Side-chain changes in a nanobody designed against a bacterial ribonuclease domain

The surface that the binder covers is formed by a helix near the target's N-terminus and neighboring strands, one of them at its C-terminus. The target is a ribonuclease domain-containing protein from the Terrabacteria group, and the binder is a nanobody. All structures and binding effects described here are predictions, and none has been measured.

Target sequence: MPIDEERALLDSLKHVDDGTIPNGNLSRRWAIPFRNRYGDLPSGSYREYRVAPPLGITNAGPRRIVKNIDTGEVYYTWTHYEDAGEPAFVRIR

Starting nanobody: DVQLVESGGGLVQAGGSLRVSCAASGRTLSTATVGWFRQAPGKEREFVAAIIILFGSTYYADSVKGRFTISRDSAKNTVYLQMNSLKPEDTAVYYCAAVPGLLLGEWNKPEEYDYWGQGTQVTVSS

Computed backbone of the complex, before any changes:
Amino acid sequence: MPIDEERALLDSLKHVDDGTIPNGNLSRRWAIPFRNRYGDLPSGSYREYRVAPPLGITNAGPRRIVKNIDTGEVYYTWTHYEDAGEPAFVRIR
Amino acid sequence: DVQLVESGGGLVQAGGSLRVSCAASGRTLSTATVGWFRQAPGKEREFVAAIIILFGSTYYADSVKGRFTISRDSAKNTVYLQMNSLKPEDTAVYYCAAVPGLLLGEWNKPEEYDYWGQGTQVTVSS
């Protein structure tokens, strides 16, 4: 796993923690509701935030931070979470 | 839930090498953070090395950097610690620890890890 992915996650997470909005494409659909339609995460109120794709990738990709705004729990996903066969949420904190 | 079993400890002369293993069962480590900690008698448990499995990112205590290498074998659900240029001060019980998730910047804190093995003794003689 290249260091670029960890750095991109940390950059977006800093904006999430600071309450700031990143520049450019990442600001589009920043802090929008995440529905948790398939129940992959515990019940709660969630927001999703974009994470930059690895260097050399020009599309936005599926990488997101998902935060439970009730508890402060934070998750990372790198796949389309609407794909019921391949949910990939990992706890950050 | 995950069970961790360390192996590969033993007695080795100073300057020697040893590889300890941490085999996980019950759950895959694919999205986990795995750390190695050690404790000598009468001392606090101290951080040795960590790997964030999803990213392949590795981190080391200053005292072992350049001598120890943490690695993984995903097919065997196992993490290794290769210890080279061993010194008597490396003598300790080595513990493997794991937590589901990414410990971004907190990988050196034992309280952040949920699962612990029972340890393997490493003894380095002069």

Residues are numbered sequentially along each chain, without an antibody numbering scheme. At the start, the binder's T31 in CDR1 rests on target W78 and V90. In CDR2, L54 lies against target M1, Y76 and W78, while F55 covers E5, E6, L9 and Y76 and forms a backbone hydrogen bond with M1. Binder S57 and Y59 hydrogen bond to target E6. In CDR3, L102 contacts target Y76 and V90 and pairs its backbone with R91, and L104 meets E6, L9 and L10. Each step mutates the current lead, initially this design, and is compared with it.

Step 1 combines T31G and F55L, and the variant ranks lower. The model cannot place it reliably on the target. Glycine removes the side chain that touched target W78 and V90, and leucine offers less surface than phenylalanine to the helix and Y76. Either loss could be responsible.

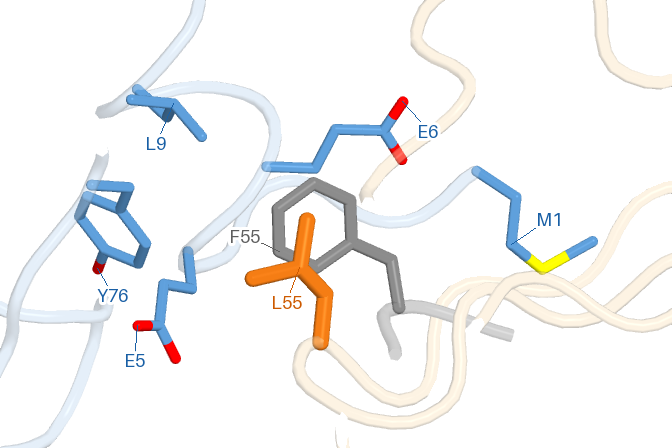
F55L near target M1, E5, E6, L9 and Y76, with the old side chain in gray, the new one in orange and target residues in blue. Here and below, any dashes link polar atoms that lie close in one sampled model; a bond that most other predictions lack is treated as absent in the text.

With I52T and L54K in step 2, computed binding goes down, and no dependable complex emerges. Binder I52 only grazed target E6, whereas L54 sat against M1, Y76 and W78. A charged lysine may suit that largely nonpolar patch poorly, though the threonine could also contribute.

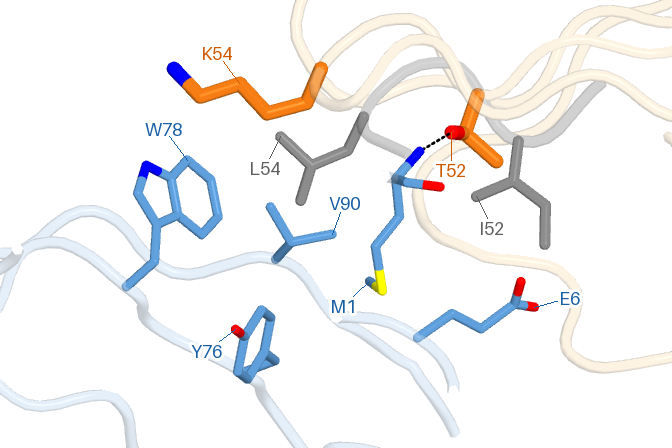
L54K and I52T with target M1, E6, Y76, W78 and V90.

Step 3 introduces G101E in CDR3, making the design more likely to bind, by the model. The glycine made only glancing contact with target V90 and R91, while the glutamate lies against R91. The added surface and a negative charge near arginine plausibly help, although no salt bridge is seen at this stage. This variant becomes the current lead.

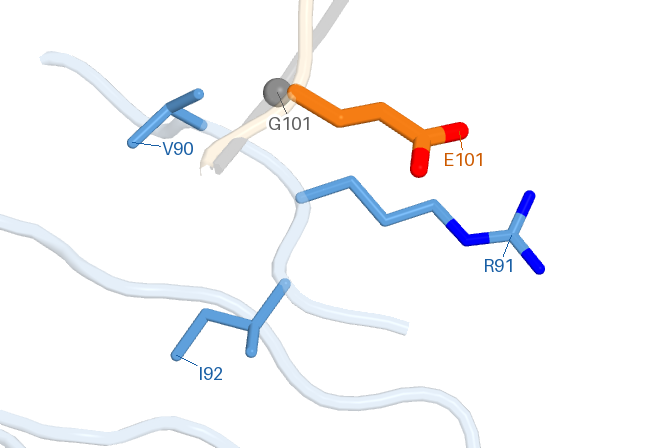
G101E beside target V90, R91 and I92.

L102Q, in step 4, ranks far lower. The leucine rested on target Y76 and V90 while its backbone bonded to R91, and with glutamine the binder's placement becomes uncertain. As this is the only mutation, the result suggests that a polar amide cannot replace hydrocarbon at this site.

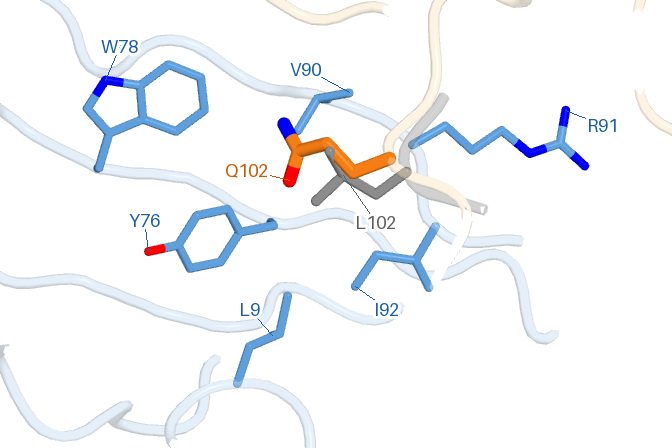
L102Q laid onto the earlier design's pose, with target L9, Y76, W78, V90, R91 and I92.

Step 5 pairs S57H with E101W, and computed binding drops sharply. No trustworthy arrangement of the complex is found. Histidine replaces the small hydroxyl that bonded to target E6, and tryptophan replaces the acid next to R91. Both add bulk and alter polar chemistry, so their effects cannot be separated.

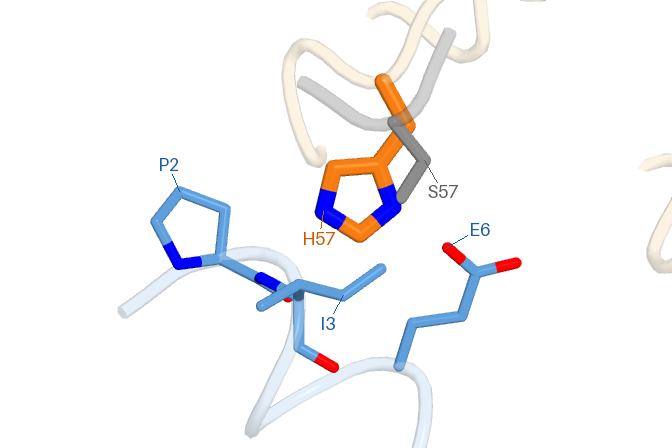
S57H near target P2, I3 and E6.

The T31S and L102E variant of step 6 is much less likely to bind, by the model, and its docking is unresolved. Serine removes a methyl group from the residue touching target W78 and V90, and glutamate brings a charge to the site on Y76 and V90. The outcome agrees with the nonpolar preference inferred from L102Q, but T31S may share in the loss.

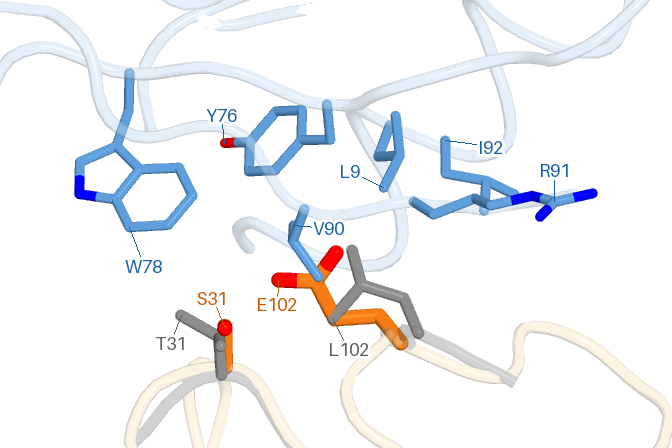
L102E and T31S laid onto the earlier design's pose, with target L9, Y76, W78, V90, R91 and I92.

In step 7, T58I leaves computed binding essentially unchanged. Although this CDR2 position lies between two residues that bond to target E6, neither threonine nor isoleucine makes lasting contact with the target. The current lead keeps T58.

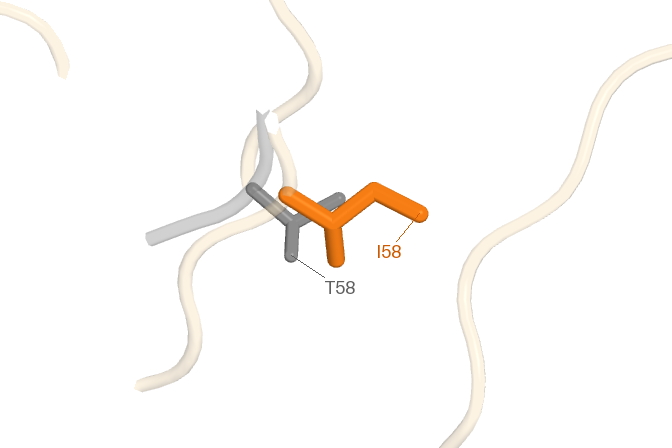
T58I, with no target residue close enough to be drawn.

Step 8 tests S57N, which ranks lower. The serine's hydrogen bond to target E6 disappears, and the asparagine instead touches M1 and bonds to its backbone. The binder shifts: its T31 trades target W78 for P87, its L54 leaves Y76, and its F55 gives up E5 while reaching M1 and W78. The new contacts apparently do not compensate, suggesting that the short serine link to E6 helps hold CDR2 in position.

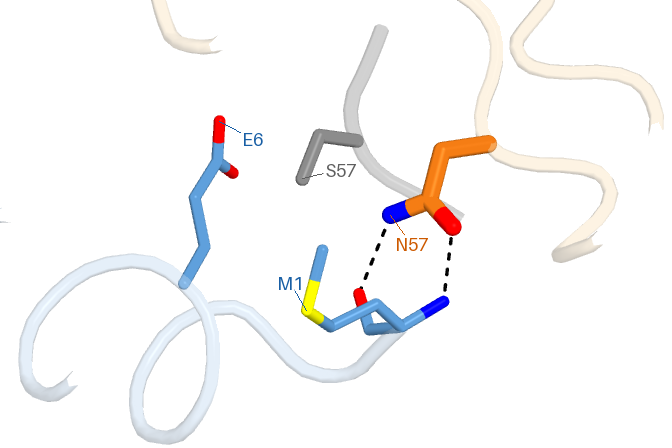
S57N with target M1 and E6.

When F55Y accompanies S57N in step 9, computed binding falls steeply. The model no longer settles on a placement. Since S57N alone cost less, the tyrosine probably adds to the damage in this background. Its hydroxyl may be hard to accommodate where phenylalanine fitted among target E5, E6, L9 and Y76.

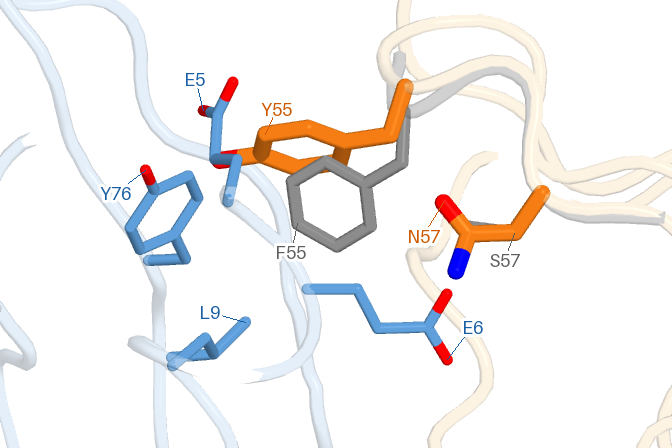
F55Y and S57N laid onto the earlier design's pose, with target E5, E6, L9 and Y76.

Step 10 makes L102I and L104I together, and the design ranks higher. I102 retains target Y76, V90 and the backbone bond to R91, and adds contact with I92 and a backbone bond to R93. I104 gives up target E6 and L9, keeps L10 and I92, and also bonds to the R93 backbone. Nearby, binder E101 now lies against R93 and forms a salt bridge with it, and L103 touches it too.

Isoleucine branches at its beta carbon and favors an extended backbone, which may help CDR3 pair with the target's terminal strand. This step does not show how the benefit divides between the mutations, and both enter the current lead.

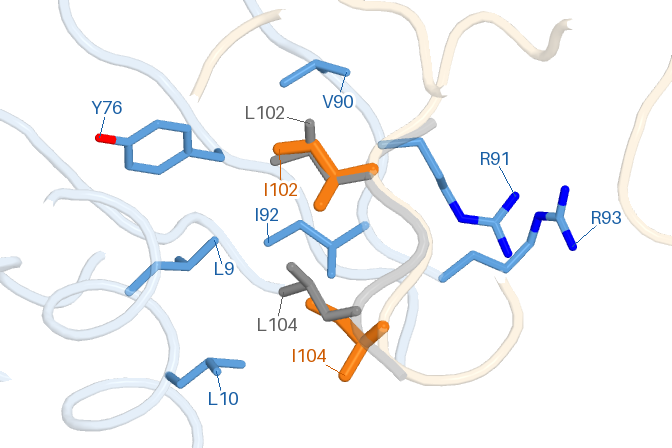
L102I and L104I with target L9, L10, Y76, V90, R91, I92 and R93.

Computed binding goes down a long way in step 11, with I102Y and E112V. The tyrosine reaches toward the target helix, touching E6, L9 and L10 and hydrogen bonding to E6. It keeps I92 and the R91 bond but loses Y76, V90 and the R93 bond. In CDR3, valine abolishes the salt bridge and backbone hydrogen bond that E112 made with target R93, and binder E101 and L103 also lose that arginine. An oversized ring and a missing charge are both plausible causes.

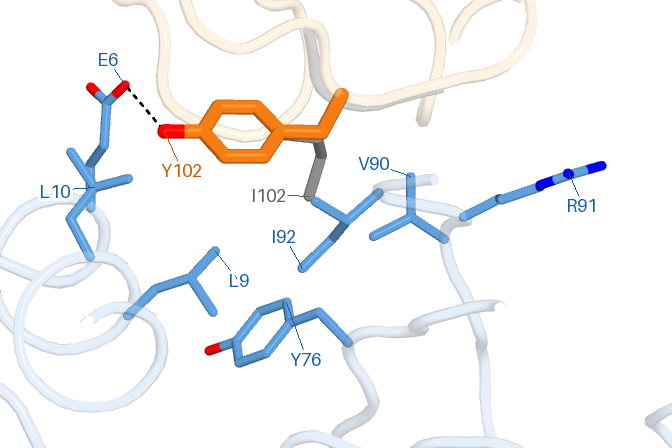
I102Y with target E6, L9, L10, Y76, V90, R91 and I92.

Step 12 brings in Y59K and E106L, and the result is more likely to bind, by the model. Lysine turns the tyrosine's hydrogen bond with target E6 into a salt bridge. In CDR3, E106 had no persistent partner, whereas leucine rests against target R93, whose long side chain offers nonpolar surface as well as charge. Binder I102 also gains target L9. Either mutation could account for the gain, and the pair is carried into the current lead.

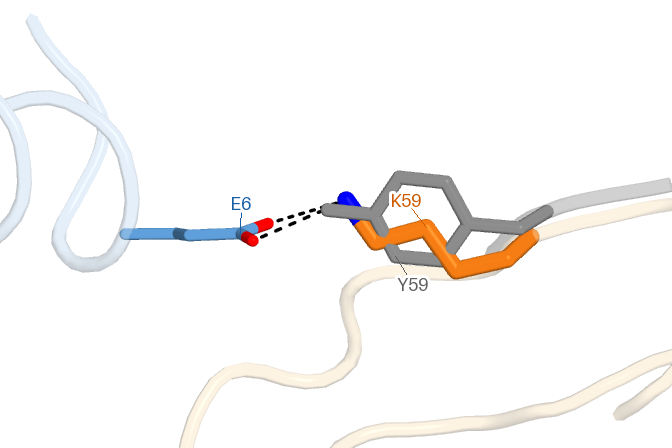
Y59K beside target E6.

L106T, in step 13, ranks about level with the current lead. The shorter threonine only brushes target R93, so the leucine's fuller contact seems to matter little. This hints that the preceding gain owes more to K59 or to removing E106. L106 is retained.

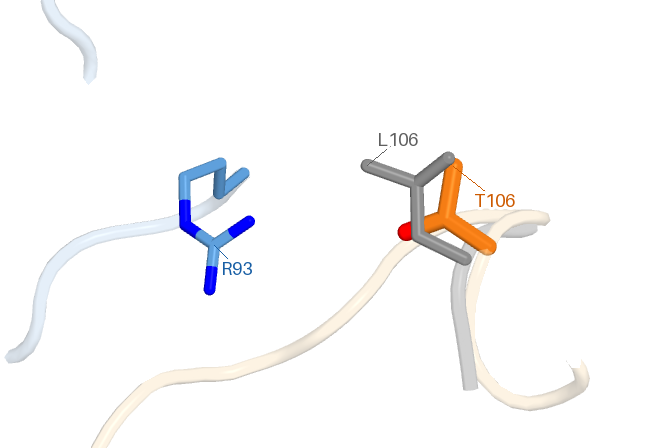
L106T beside target R93.

Step 14 applies I102L, restoring the starting residue, and computed binding goes down. Leucine preserves contact with target Y76, V90 and I92 and the backbone bonds to R91 and R93. However, it misses L9, and binder E101 no longer lies against R93. This single mutation shows that isoleucine is preferred in this background, probably for its shape, since the two residues are similar in size and hydrophobicity.

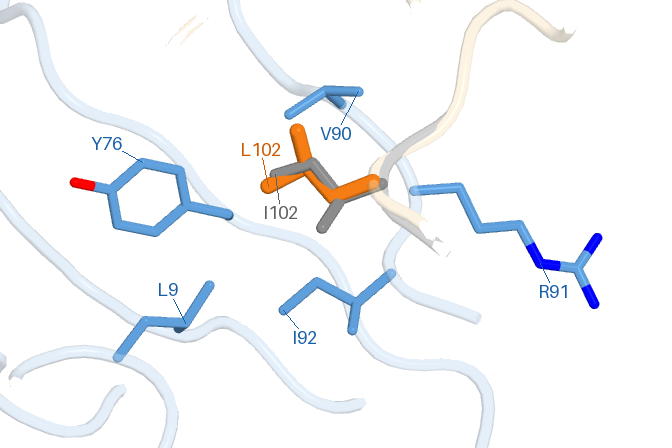
I102L with target L9, Y76, V90, R91 and I92.

The combination of L54F and I104T in step 15 ranks much lower. Phenylalanine touches target Y76 and W78, as leucine did. Threonine keeps L10 and the backbone pairing with R93, and even adds a hydrogen bond to that backbone, but it loses I92. Binder I102 also loses target I92, and the salt bridge from K59 to target E6 breaks. Thinner nonpolar coverage of I92 may outweigh the added bond, though the larger ring at 54 cannot be excluded as a cause.

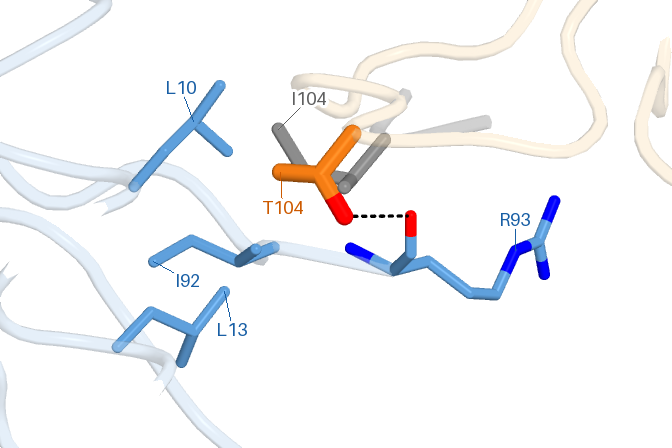
I104T with target L10, L13, I92 and R93.

Step 16, with L54I and L103M, gives a design far less likely to bind, by the model. I54 still meets target Y76 and W78, while M103 makes only marginal contact with R93, where leucine sat closely. These modest differences do not readily explain so large a drop.

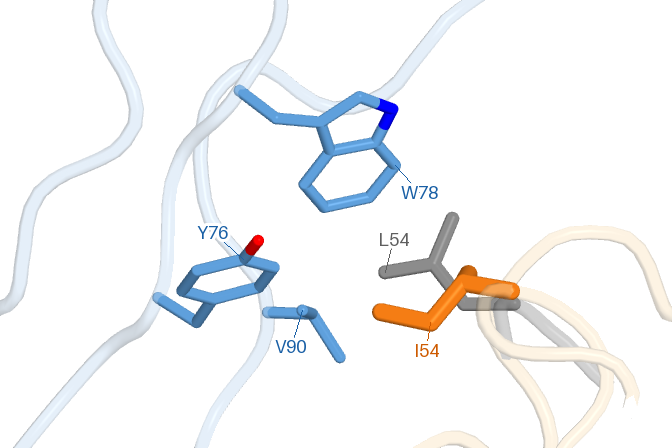
L54I with target Y76, W78 and V90.

In step 17, T28I lowers computed binding substantially. Neither residue at this CDR1 position stays in contact with the target. Even so, binder E101 loses both its close contact and its salt bridge with target R93, and I102 loses target I92. An indirect effect on loop shape or docking is possible, but the contacts do not reveal how it would arise.

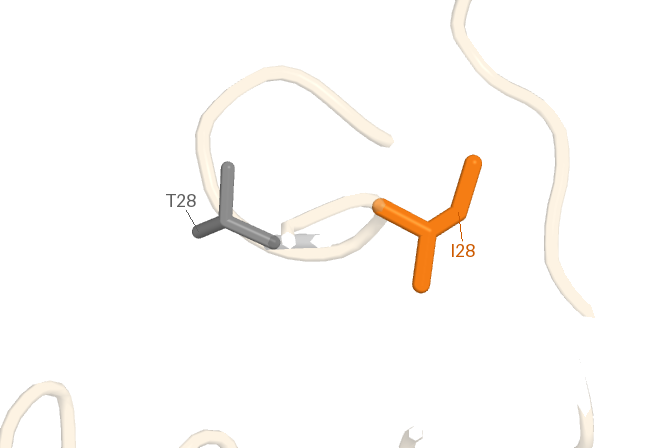
T28I with the old binder laid onto the new pose, and no target residue close enough to be drawn.

Step 18 joins I52R to L54I, and the variant ranks far lower. Its position on the target is left uncertain. Arginine might be expected to pair with target E6, which I52 grazed, but it may be too long for the space. L54I, at the contact with Y76 and W78, also featured in step 16 and may contribute, though it is never tested alone.

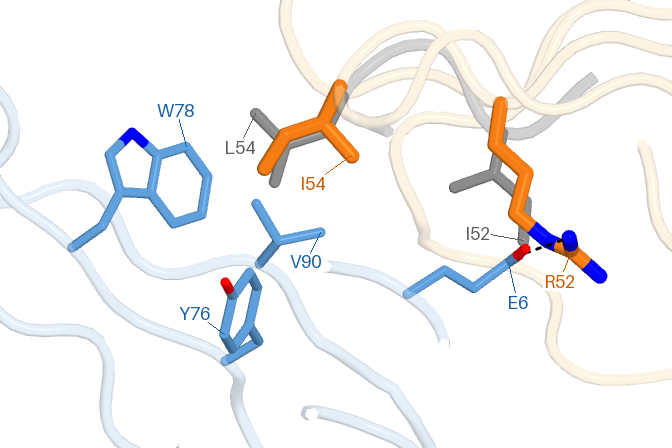
L54I and I52R with target E6, Y76, W78 and V90.

The best design overall is the lead from step 12, carrying Y59K, G101E, L102I, L104I and E106L. It ranks far higher than the start, and its predicted interface is of moderate confidence. That interface also includes a hydrogen bond from binder S30 to target E86.

Final nanobody: DVQLVESGGGLVQAGGSLRVSCAASGRTLSTATVGWFRQAPGKEREFVAAIIILFGSTKYADSVKGRFTISRDSAKNTVYLQMNSLKPEDTAVYYCAAVPEILIGLWNKPEEYDYWGQGTQVTVSS

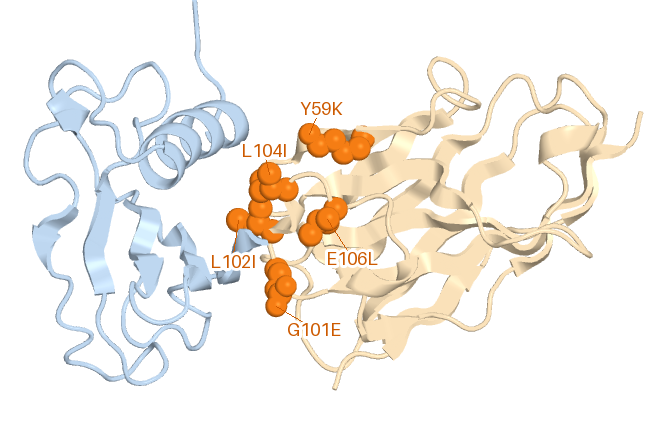
The whole final complex, with the target in pale blue, the binder in pale orange and side chains that differ from the start as orange spheres.

For this target, the predictions favor a CDR3 that pairs its backbone with R91 and R93 and covers the adjacent nonpolar surface. Isoleucine suits binder position 102, against target L9, Y76, V90 and I92, and the best design also uses it at 104, against L10 and I92. Acidic side chains at binder 101 and 112 complement target R93, with L103 alongside. At target E6, the favored arrangement is a small serine donor at binder 57 and a lysine at 59. Binder T31, L54 and F55 cover the region around target Y76 and W78 and are best retained, although the evidence comes from paired mutations.

The predictions argue against polar, charged or bulky aromatic residues at binder 102, larger side chains at 57, and replacing I52. An added hydrogen bond is not enough when other contacts are lost. Threonine or isoleucine serves at 58, and leucine or threonine at 106, but T28 should be kept despite lying outside the contact surface.